Researcher: The target is a bacterial 5-hydroxyisourate hydrolase: MSAITTHVLDTSRGRPAAGVAVLLETRIAGGGWRVVGRGTTDDDGRLRDLLPPDFALEEGSYRLTFDAASYFAAQGTKGFYPEVSVTFVVRDAGAHYHVPLLLSPYGYTTYRGS

The starting binder is an antibody Fv: VH: QVQLQESGPGLVKPSETLSLTCTVSGFSVFFFLNHWVRQAPGKGLEWLGVIESPDDTKYNTPFTSRLTISVDTSKNQFSLKLSSVTAADTAVYYCARSQNSPIDHWGQGTLVTVSS VL: EIVLTQSPDFQSVTPKEKVTITCRASQSIGNALHWYQQKPDQSPKLLIKHAKTLESGIPSRFSGSGSGTDFTLTINSLEAEDAATYYCQQGYNDLVTFGQGTKLEIK

Predicted starting complex, target first:
């Protein structure tokens, strides 16, 4: 279980969103982003191993990006979002951060869960 | 439905640059690690390099001076350029993807022959 | 640089036999070892990831074991379609490497 996790639910179907590719980045000096993790949601829509086991989480800004377009294309559904990006702050490097996505073709919600 | 397809010239003259493009479908190159691997006729697999982002590439040591891998996310493509080729560079070239460590999908491969 | 050494280089086998192929890493790589099958004129196909995990759609007669430096691919009850070359690949670090390959032929 990594320090940053997510869960994707397809609210248009009332089901977990399996097979969603996810990228995790951290903000670097100069305003750019560096990739620190990748994963794909499992059959329960969860992604538990996004960061390497020995990754040292640091304070700062992180960004999760979700491949919404490929997910809906595999379902035969058109959607509004090519991807969804969620930027959040890690203020306590010792904490766990769960950042779920409730996803539908033309809307989404995200929050800090547990 | 995940597919990778190599394209480019099958014949390259010695001392010139070998150039290949991988076009993918069923996934976006942005979300995955994108590799080039080659196999000389009758020989084993040889990893050439990977592009993790437009500014983050890693190359197998023998190729660091001759190899450039690039990505174009808007076209969902990534590319290989290998300069100063010789007959030793004759091989089947594969594009491939991974998310972390294992390479889970491969293109069909394209034979590139280096010959006068 | 991490070197992967496979054994044997070549093996002629009879259907229904158990086949064992080994891969030894020059330094510890934990479970970051993956196995591929390549049939003639085809692309490699992922069989086993992270030493032991069978890839989806791969027959259960294939299994993997090991950690650290010594890894084994096992085919329980070989089938004719398993005639192929098998490669190990070390996991994610600064460089990716492959073993030299093990060719299996049917007698």
């Amino acid at each position: 279980m990594s320090a940053i996790t997510t869960h994707v639910l397809d609210t248009s179907r009332g089901r977990p969103a399996a097979g969603v590719a996810v990228l995790l980045e951290t903000r670097i000096a100069g305003g750019g982003w560096r990739v620190v993790g990748r994963g794909t949601t499992d059959d329960d829509g969860r992604l538990r191993d996004l960061l390497p086991p020995d990754f040292a989480l640091e304070e700062g800004s992180y960004r999760l990006t979700f491949d919404a377009a490929s997910y809906f294309a595999a379902q035969g559904t058109k959607g509004f979002y090519p991807e969804v990006s969620v930027t959040f702050v890690v203020r306590d490097a010792g904490a766990h951060y769960h950042v779920p996505l409730l996803l539908s073709p033309y809307g989404y919600t995200t929050y800090r869960g547990s | 439905q995940v597919q990778l397809q190599e394209s480019g010239p099958g014949l390259v003259k010695p001392s010139e640059t070998l150039s290949l493009t991988c076009t993918v479908s069923g996934f976006s190159v942005f979300f995955f690690l994108n590799h080039w691997v080659r196999q000389a006729p009758g020989k084993g697999l040889e990893w050439l390099g990977v592009i993790e982002s437009p500014d983050d590439t890693k190359y197998n040591t023998p190729f660091t001076s001759r190899l450039t891998i690039s990505v174009d996310t808007s076209k969902n493509q990534f590319s290989l350029k290998l300069s100063s080729v010789t007959a030793a560079d004759t091989a089947v070239y594969y594009c491939a993807r991974s998310q972390n460590s294992p390479i889970d999908h491969w293109g069909q491969g394209t034979l590139v022959t280096v010959s006068s | 640089e991490i070197v992967l050494t496979q054994s044997p280089d070549f093996q002629s086998v009879t259907p229904k036999e158990k086949v064992t192929i080994t891969c030894r890493a020059s330094q510890s790589i934990g479970n970051a070892l993956h196995w591929y099958q390549q049939k003639p004129d085809q692309s490699p196909k992922l069989l086993i990831k992270h030493a032991k995990t069978l890839e989806s759609g791969i027959p259960s007669r294939f299994s993997g074991s090991g950690s650290g430096t010594d890894f084994t691919l096992t085919i329980n009850s070989l089938e004719a379609e398993d005639a192929a070359t098998y490669y190990c690949q070390q996991g994610y670090n600064d460089l990716v490497t492959f073993g030299q390959g093990t060719k299996l032929e049917i007698k």

Where do they meet?

Modeller: Every structure and binding effect here is computed, not measured. Numbering runs sequentially along each chain; I label antibody residues heavy or light, and the rest are the target's.

The site lies mostly on strands. In CDR-H1, heavy Phe31 covers Ala21, Val22, Leu23, Thr65, Phe66 and Asp67, while heavy Phe30, Phe32 and Leu33 rest against Leu23, Ala21 and Arg38, respectively. Heavy Glu52 in CDR-H2 has a backbone hydrogen bond with Arg38. Heavy Gln99 in CDR-H3 lies against Arg38 and Gly39 and hydrogen-bonds to Gly39 and Thr40.

Researcher: Take heavy E52Q with heavy N100D. Heavy Glu52 has that bond to Arg38, which heavy Asn100 in CDR-H3 only grazes. Does this mutant gain or lose predicted affinity?

Modeller: It loses predicted affinity. Heavy Gln52 merely brushes Val35 and Arg38, and heavy Asp100 has no stable contact, although heavy Phe31 gains a backbone bond to Arg38. Removing an acid beside that arginine may hurt, but neither swap is isolated.

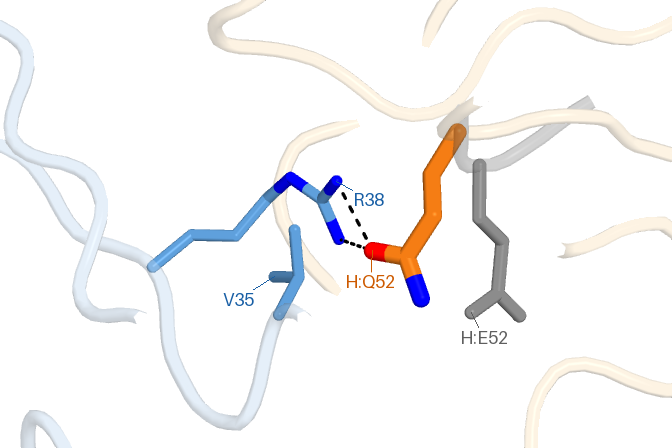
Heavy E52Q beside Val35 and Arg38, with the old side chain gray, the new one orange and target residues blue. Dashes in these pictures mark polar contacts in a single prediction; a bond that most other predictions lack is treated as absent in the text.

Researcher: Heavy Ser53 in CDR-H2 has no lasting target contact. Would heavy S53T improve on the parent sequence, our best so far?

Modeller: No, it's predicted to be a lateral change, so it isn't kept. Threonine also stays clear of the target, which probably explains it. Heavy Glu52 trades its backbone bond for a salt bridge to Arg38 and packing against Val35 and Arg38.

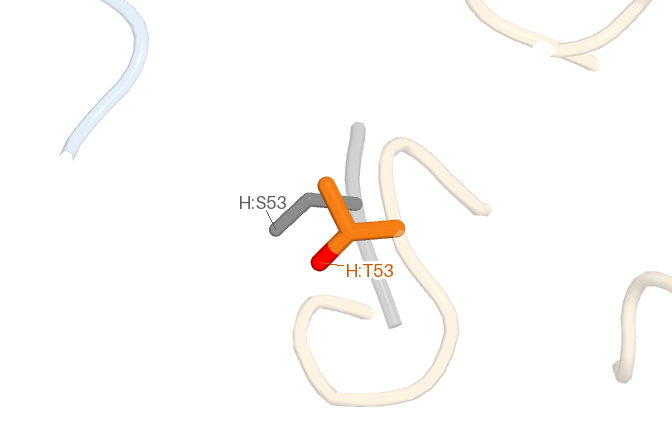
Heavy S53T, with no target residue near enough to draw.

Researcher: Heavy F30K replaces the ring resting on Leu23. True or false: this mutant is predicted to bind less tightly than the parent sequence.

Modeller: False; it's predicted to bind far more tightly, and becomes the parent sequence. Heavy Lys30 still lies against Leu23 and adds a salt bridge to Glu83. Its hydrocarbon stem apparently replaces the ring's packing while delivering a complementary charge.

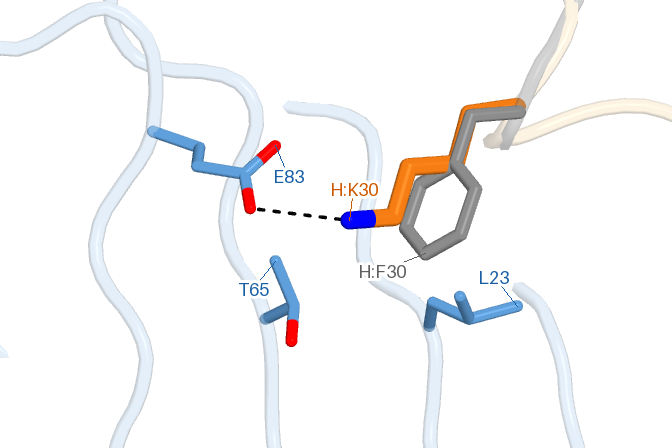
Heavy F30K with Leu23, Thr65 and Glu83.

Researcher: Heavy F31L with heavy E52N changes the ring spanning Ala21 to Leu23 and Thr65 to Asp67, and the glutamate bonded to Arg38. Is it correct to say this outperforms the parent sequence?

Modeller: Incorrect; it's predicted to underperform badly. Heavy Leu31 has a backbone bond to Arg38 but no longer covers Thr65 to Asp67. Heavy Asn52 meets Val35 and adds hydrogen bonding to Arg38. The lost ring coverage plausibly outweighs those gains, though either swap could contribute.

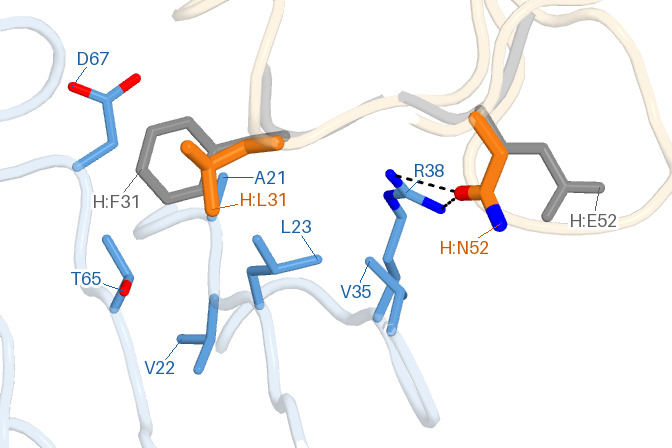
Heavy F31L and E52N with Ala21 to Leu23, Val35, Arg38, Thr65 and Asp67.

Researcher: Heavy Ser28 in CDR-H1 skims Asp67 and Ser70, and heavy Asn100 skims Arg38 and Gly39. How does heavy S28G with heavy N100K look for binding?

Modeller: Promising: predicted binding improves, and both swaps join the parent sequence. Heavy Gly28 makes a backbone hydrogen bond with Asp67, and heavy Lys100 forms a salt bridge with Asp49 and bonds to its backbone. Heavy Lys30 gains a backbone bond to Arg38, while heavy Leu33 eases off it. Glycine's flexibility and the new charge pair may both help.

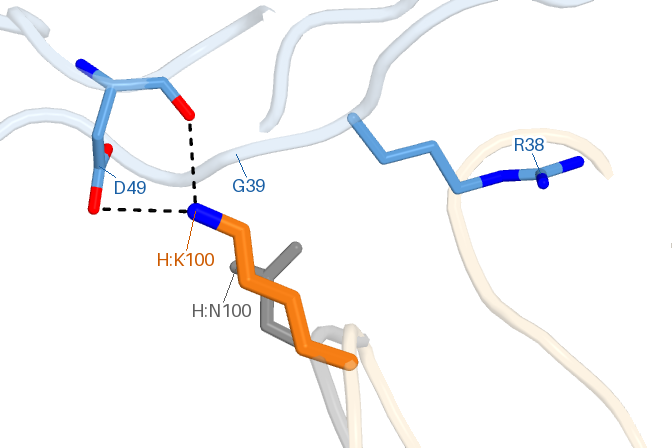
Heavy N100K with Arg38, Gly39 and Asp49.

Researcher: Heavy Phe27 in CDR-H1 grazes Asp67 and Ser70, while heavy Phe31 covers its broad patch. Is heavy F27Y with heavy F31Y an upgrade or a downgrade?

Modeller: A predicted downgrade. Both tyrosines keep the old contacts, and heavy Tyr31 adds a hydrogen bond to Glu83, so the contacts don't explain the loss.

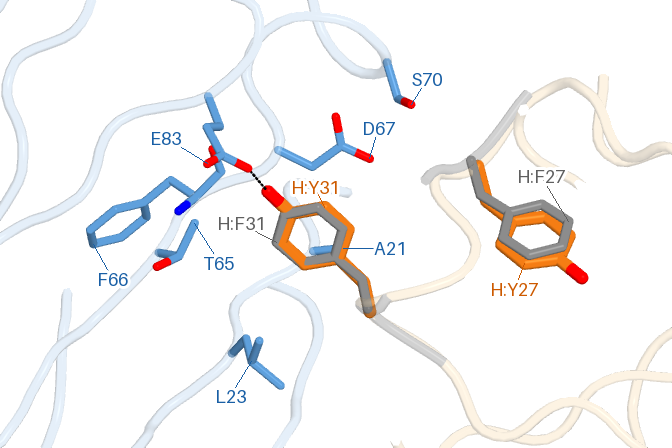
Heavy F27Y and F31Y with Ala21, Leu23, Thr65 to Asp67, Ser70 and Glu83.

Researcher: Heavy G28R with heavy F31R replaces the glycine bonded to Asp67 and that same broadly packed ring. Tell me whether the mutant gains or loses affinity.

Modeller: It's expected to lose a great deal. No reliable bound arrangement emerges, so its contacts are unknown. A charge may be unwelcome on the largely nonpolar patch, and bulk at heavy position 28 may strain the loop.

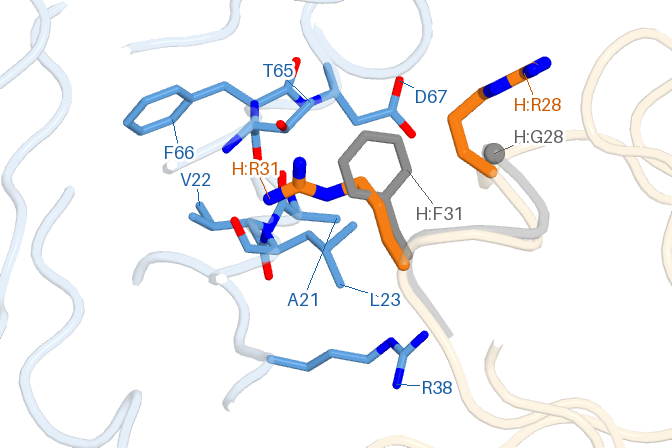
Heavy G28R and F31R laid onto the parent's pose, with Ala21 to Leu23, Arg38 and Thr65 to Asp67.

Researcher: Heavy Lys30 pairs with Glu83 and has a backbone bond to Arg38. Would heavy K30D improve our hit?

Modeller: No, a large predicted setback, and the antibody can't be placed with confidence. Aspartate probably turns attraction to Glu83 into repulsion.

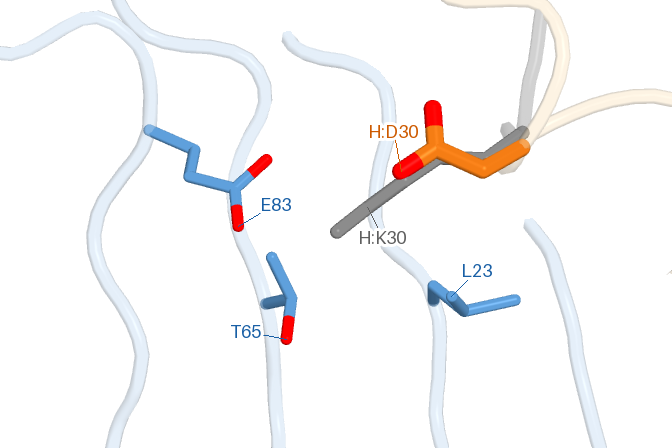
Heavy K30D laid onto the parent's pose, with Leu23, Thr65 and Glu83.

Researcher: Heavy Phe32 rests on Ala21, and heavy Ser53 now brushes Val35. True or false: heavy F32L with heavy S53K binds less tightly than the parent sequence.

Modeller: True, far less tightly in the prediction. Heavy Leu32 leaves Ala21 and only grazes Arg38, and heavy Phe31 loses Val22. Heavy Lys53 bonds to Trp33's backbone. At Arg38, heavy Leu33 regains packing and heavy Glu52 exchanges its backbone bond for a salt bridge. These additions apparently can't offset the disturbed aromatic packing.

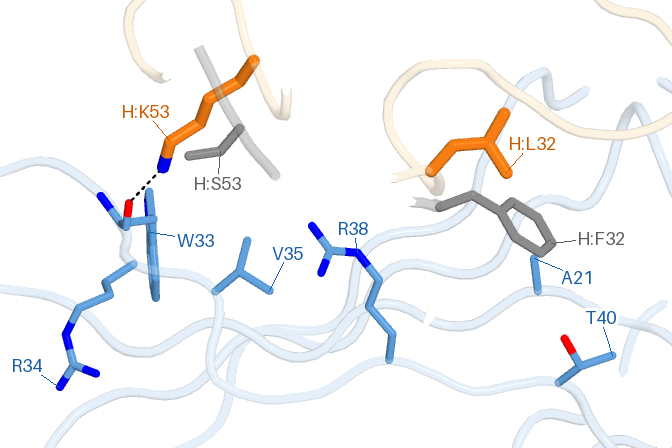
Heavy F32L and S53K with Ala21, Trp33 to Val35, Arg38 and Thr40.

Researcher: Consider heavy F32L alone, replacing the ring on Ala21. Is it correct that this outperforms the parent sequence?

Modeller: Incorrect; its computed binding falls far short. Heavy Leu32 again just brushes Arg38, and heavy Leu33 settles against that arginine. Heavy Gln99 loses its Gly39 packing and its bonds to the Gly39 and Thr40 backbone. The ring may therefore help position CDR-H3 as well as touching Ala21.

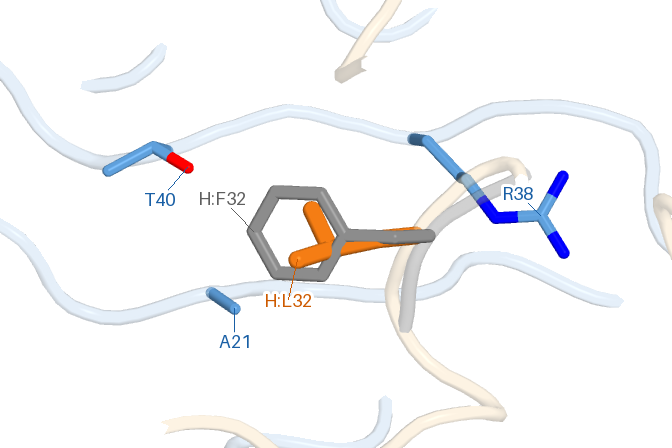
Heavy F32L with Ala21, Arg38 and Thr40.

Researcher: Heavy Phe27 lightly touches Asp67 and Ser70, as heavy Leu33 does Arg38. How does heavy F27R with heavy L33Q look?

Modeller: Poor; predicted binding deteriorates sharply. Heavy Arg27 skims Asp67, Ala69, Ser70 and Pro82, and heavy Gln33 skims Arg38. Heavy Glu52 gains a salt bridge to Arg38, but heavy Gly28 loses its Asp67 bond. One or both hydrophobic residues may support the loop's shape.

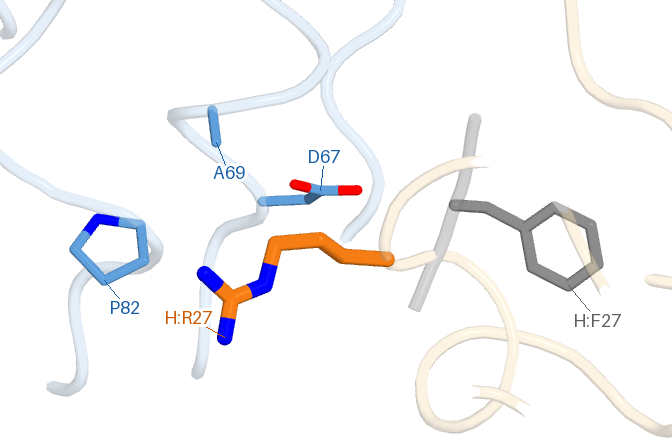
Heavy F27R with Asp67, Ala69 and Pro82, the parent laid onto the mutant's pose.

Researcher: Heavy G28Y with heavy F32L changes the residues meeting Asp67 and Ala21. Upgrade or downgrade?

Modeller: A steep predicted downgrade. Heavy Tyr28 leans on Asp67 without the backbone bond. Heavy Leu32 leaves Ala21, heavy Leu33 meets Arg38, and heavy Gln99 again loses its hold on the target backbone. Heavy F32L alone is damaging enough that it could account for this.

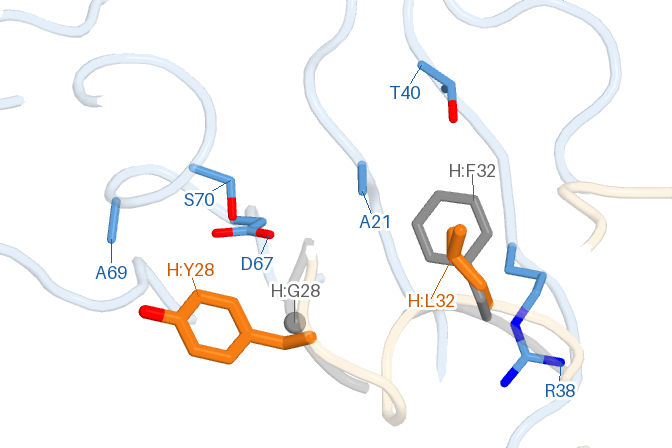
Heavy G28Y and F32L with Ala21, Arg38, Thr40, Asp67, Ala69 and Ser70.

Researcher: Heavy F31G with heavy K100Y replaces the ring across the strands and the lysine paired with Asp49. Does affinity rise or fall?

Modeller: Predicted affinity falls greatly, with no trustworthy pose to inspect. Glycine offers no side chain for packing and tyrosine no positive charge, so both swaps could contribute.

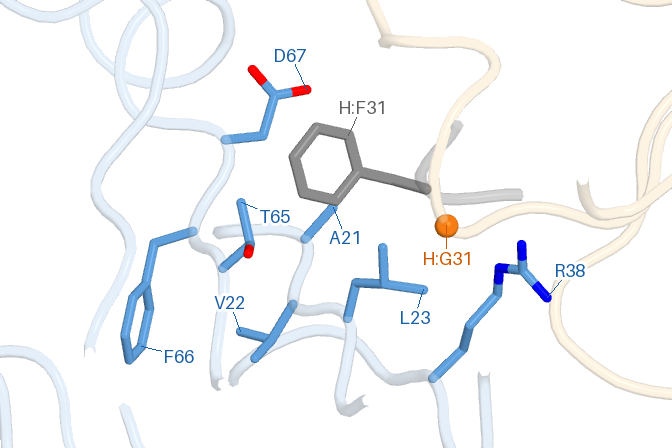
Heavy F31G laid onto the parent's pose, with Ala21 to Leu23, Arg38 and Thr65 to Asp67.

Researcher: Heavy Gly28 bonds to Asp67, and heavy Leu33 grazes Arg38. Would heavy G28S with heavy L33Y improve on the parent sequence?

Modeller: No, a predicted setback. Heavy Tyr33 presses against Arg38, but heavy Ser28 only skims Asp67 and Ser70. Losing the backbone bond may cost more than the packing returns.

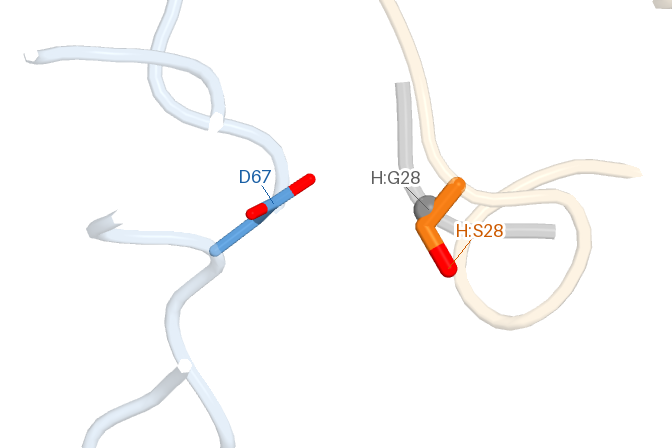
Heavy G28S beside Asp67.

Researcher: Heavy G28Y alone replaces the glycine bonded to Asp67. True or false: it binds less tightly than the parent sequence.

Modeller: True, modelled binding is weaker. Tyrosine lies against Asp67, but the hydrogen bond disappears. This suggests glycine permits a backbone approach that side chains hinder.

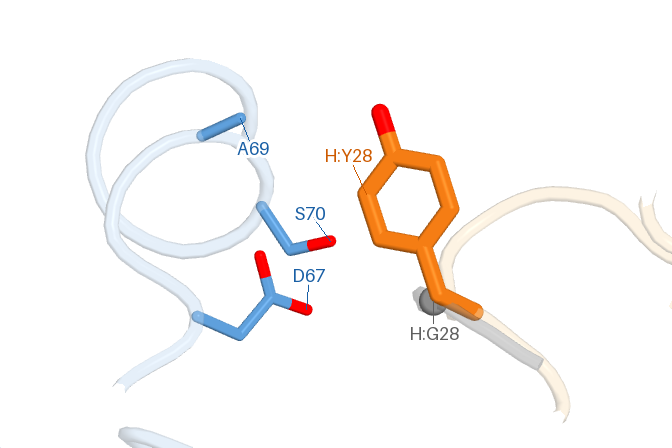
Heavy G28Y with Asp67, Ala69 and Ser70.

Researcher: Heavy G28S with light D94E changes that same Asp67 partner and a CDR-L3 aspartate with no stable target contact. Is it correct that this mutant outperforms the parent sequence?

Modeller: Incorrect; it's predicted to underperform. Light Glu94 stays off the target, while heavy Ser28 again just brushes Asp67 and Ser70. The missing backbone bond is the likelier cause, although serine isn't isolated here.

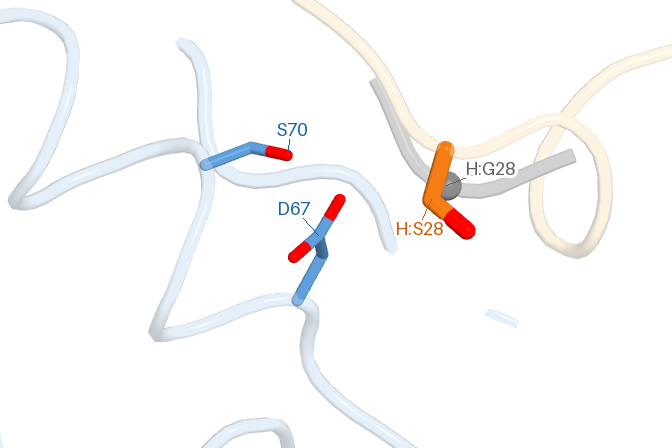
Heavy G28S with Asp67 and Ser70.

Researcher: Heavy Phe31 spans Ala21 to Leu23 and Thr65 to Asp67, with a backbone bond to Arg38. How does heavy F31M look?

Modeller: Poor; computed binding deteriorates. Methionine keeps those contacts except Phe66. A flexible chain probably fills this patch less well than a flat ring.

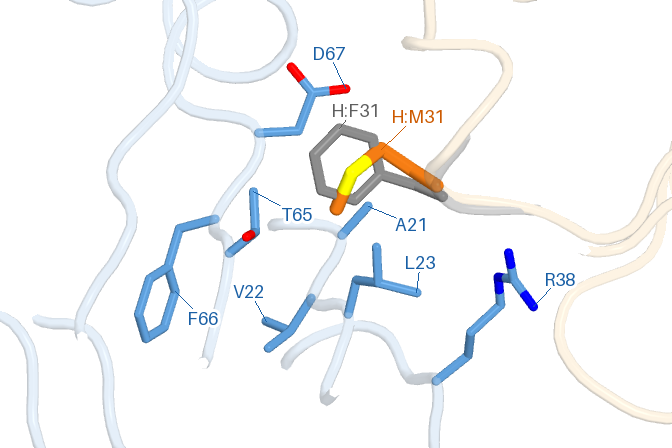
Heavy F31M with Ala21 to Leu23, Arg38 and Thr65 to Asp67.

Researcher: Heavy Phe27 skims Asp67 and Ser70, and heavy Lys30 engages Glu83 and Arg38. Is heavy F27L with heavy K30H an upgrade or a downgrade?

Modeller: A large predicted downgrade. Heavy Leu27 keeps the glancing contacts, and heavy Leu33 regains Arg38 packing. Heavy His30 loses the Arg38 bond and offers Glu83 only a hydrogen bond. Mostly neutral histidine is probably a poor substitute for lysine, though removing the ring may also matter.

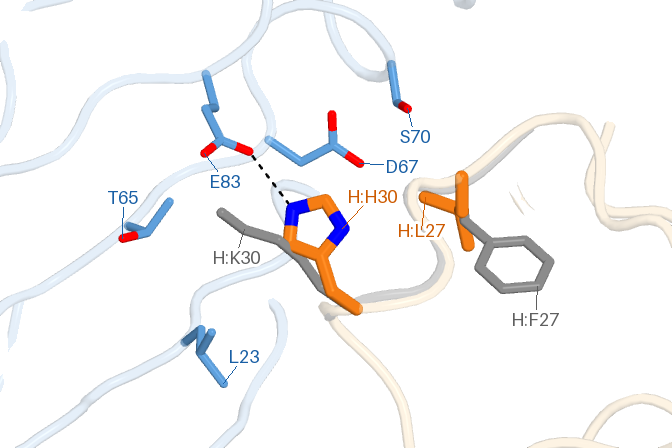
Heavy F27L and K30H with Leu23, Thr65, Asp67, Ser70 and Glu83.

Researcher: Which design comes out best overall?

Modeller: The one carrying heavy S28G, F30K and N100K. It's predicted to bind far better than the start, with a confidently modelled interface: VH: QVQLQESGPGLVKPSETLSLTCTVSGFGVKFFLNHWVRQAPGKGLEWLGVIESPDDTKYNTPFTSRLTISVDTSKNQFSLKLSSVTAADTAVYYCARSQKSPIDHWGQGTLVTVSS VL: EIVLTQSPDFQSVTPKEKVTITCRASQSIGNALHWYQQKPDQSPKLLIKHAKTLESGIPSRFSGSGSGTDFTLTINSLEAEDAATYYCQQGYNDLVTFGQGTKLEIK

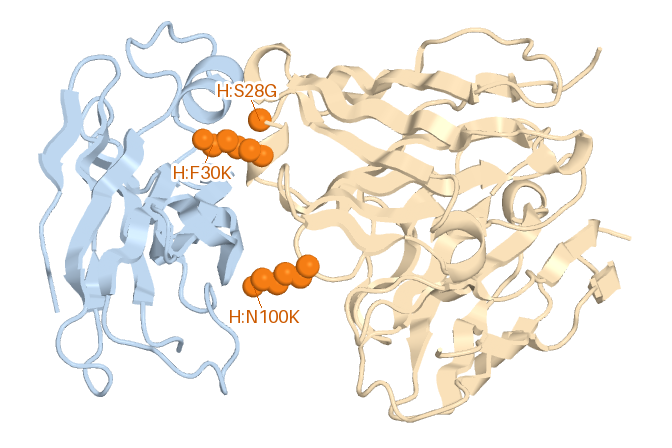
The final complex, target pale blue and binder pale orange, with side chains that differ from the start as orange spheres.

Researcher: What does this target want from a binder?

Modeller: The predictions favor an aromatic center flanked by positive charges, all on the heavy chain. Heavy Phe31 covers the patch from Ala21 to Leu23 and Thr65 to Asp67, with heavy Phe32 beside it on Ala21. Heavy Lys30 pairs with Glu83, the clearest single gain. Heavy Lys100 pairs with Asp49, though its benefit appears only together with heavy Gly28, which bonds to Asp67. Heavy Glu52 and Gln99 supply hydrogen bonds along Arg38 to Thr40.

They disfavor an acid at heavy position 30, leucine at heavy 32, and giving up heavy Gly28 or Phe31 for any replacement tried. Mutants altering heavy Phe27 also fare worse, though always alongside another swap. Avoid trading the ring packing or backbone bonds for extra contacts elsewhere, since a new hydrogen bond or salt bridge often accompanies weaker predicted binding here.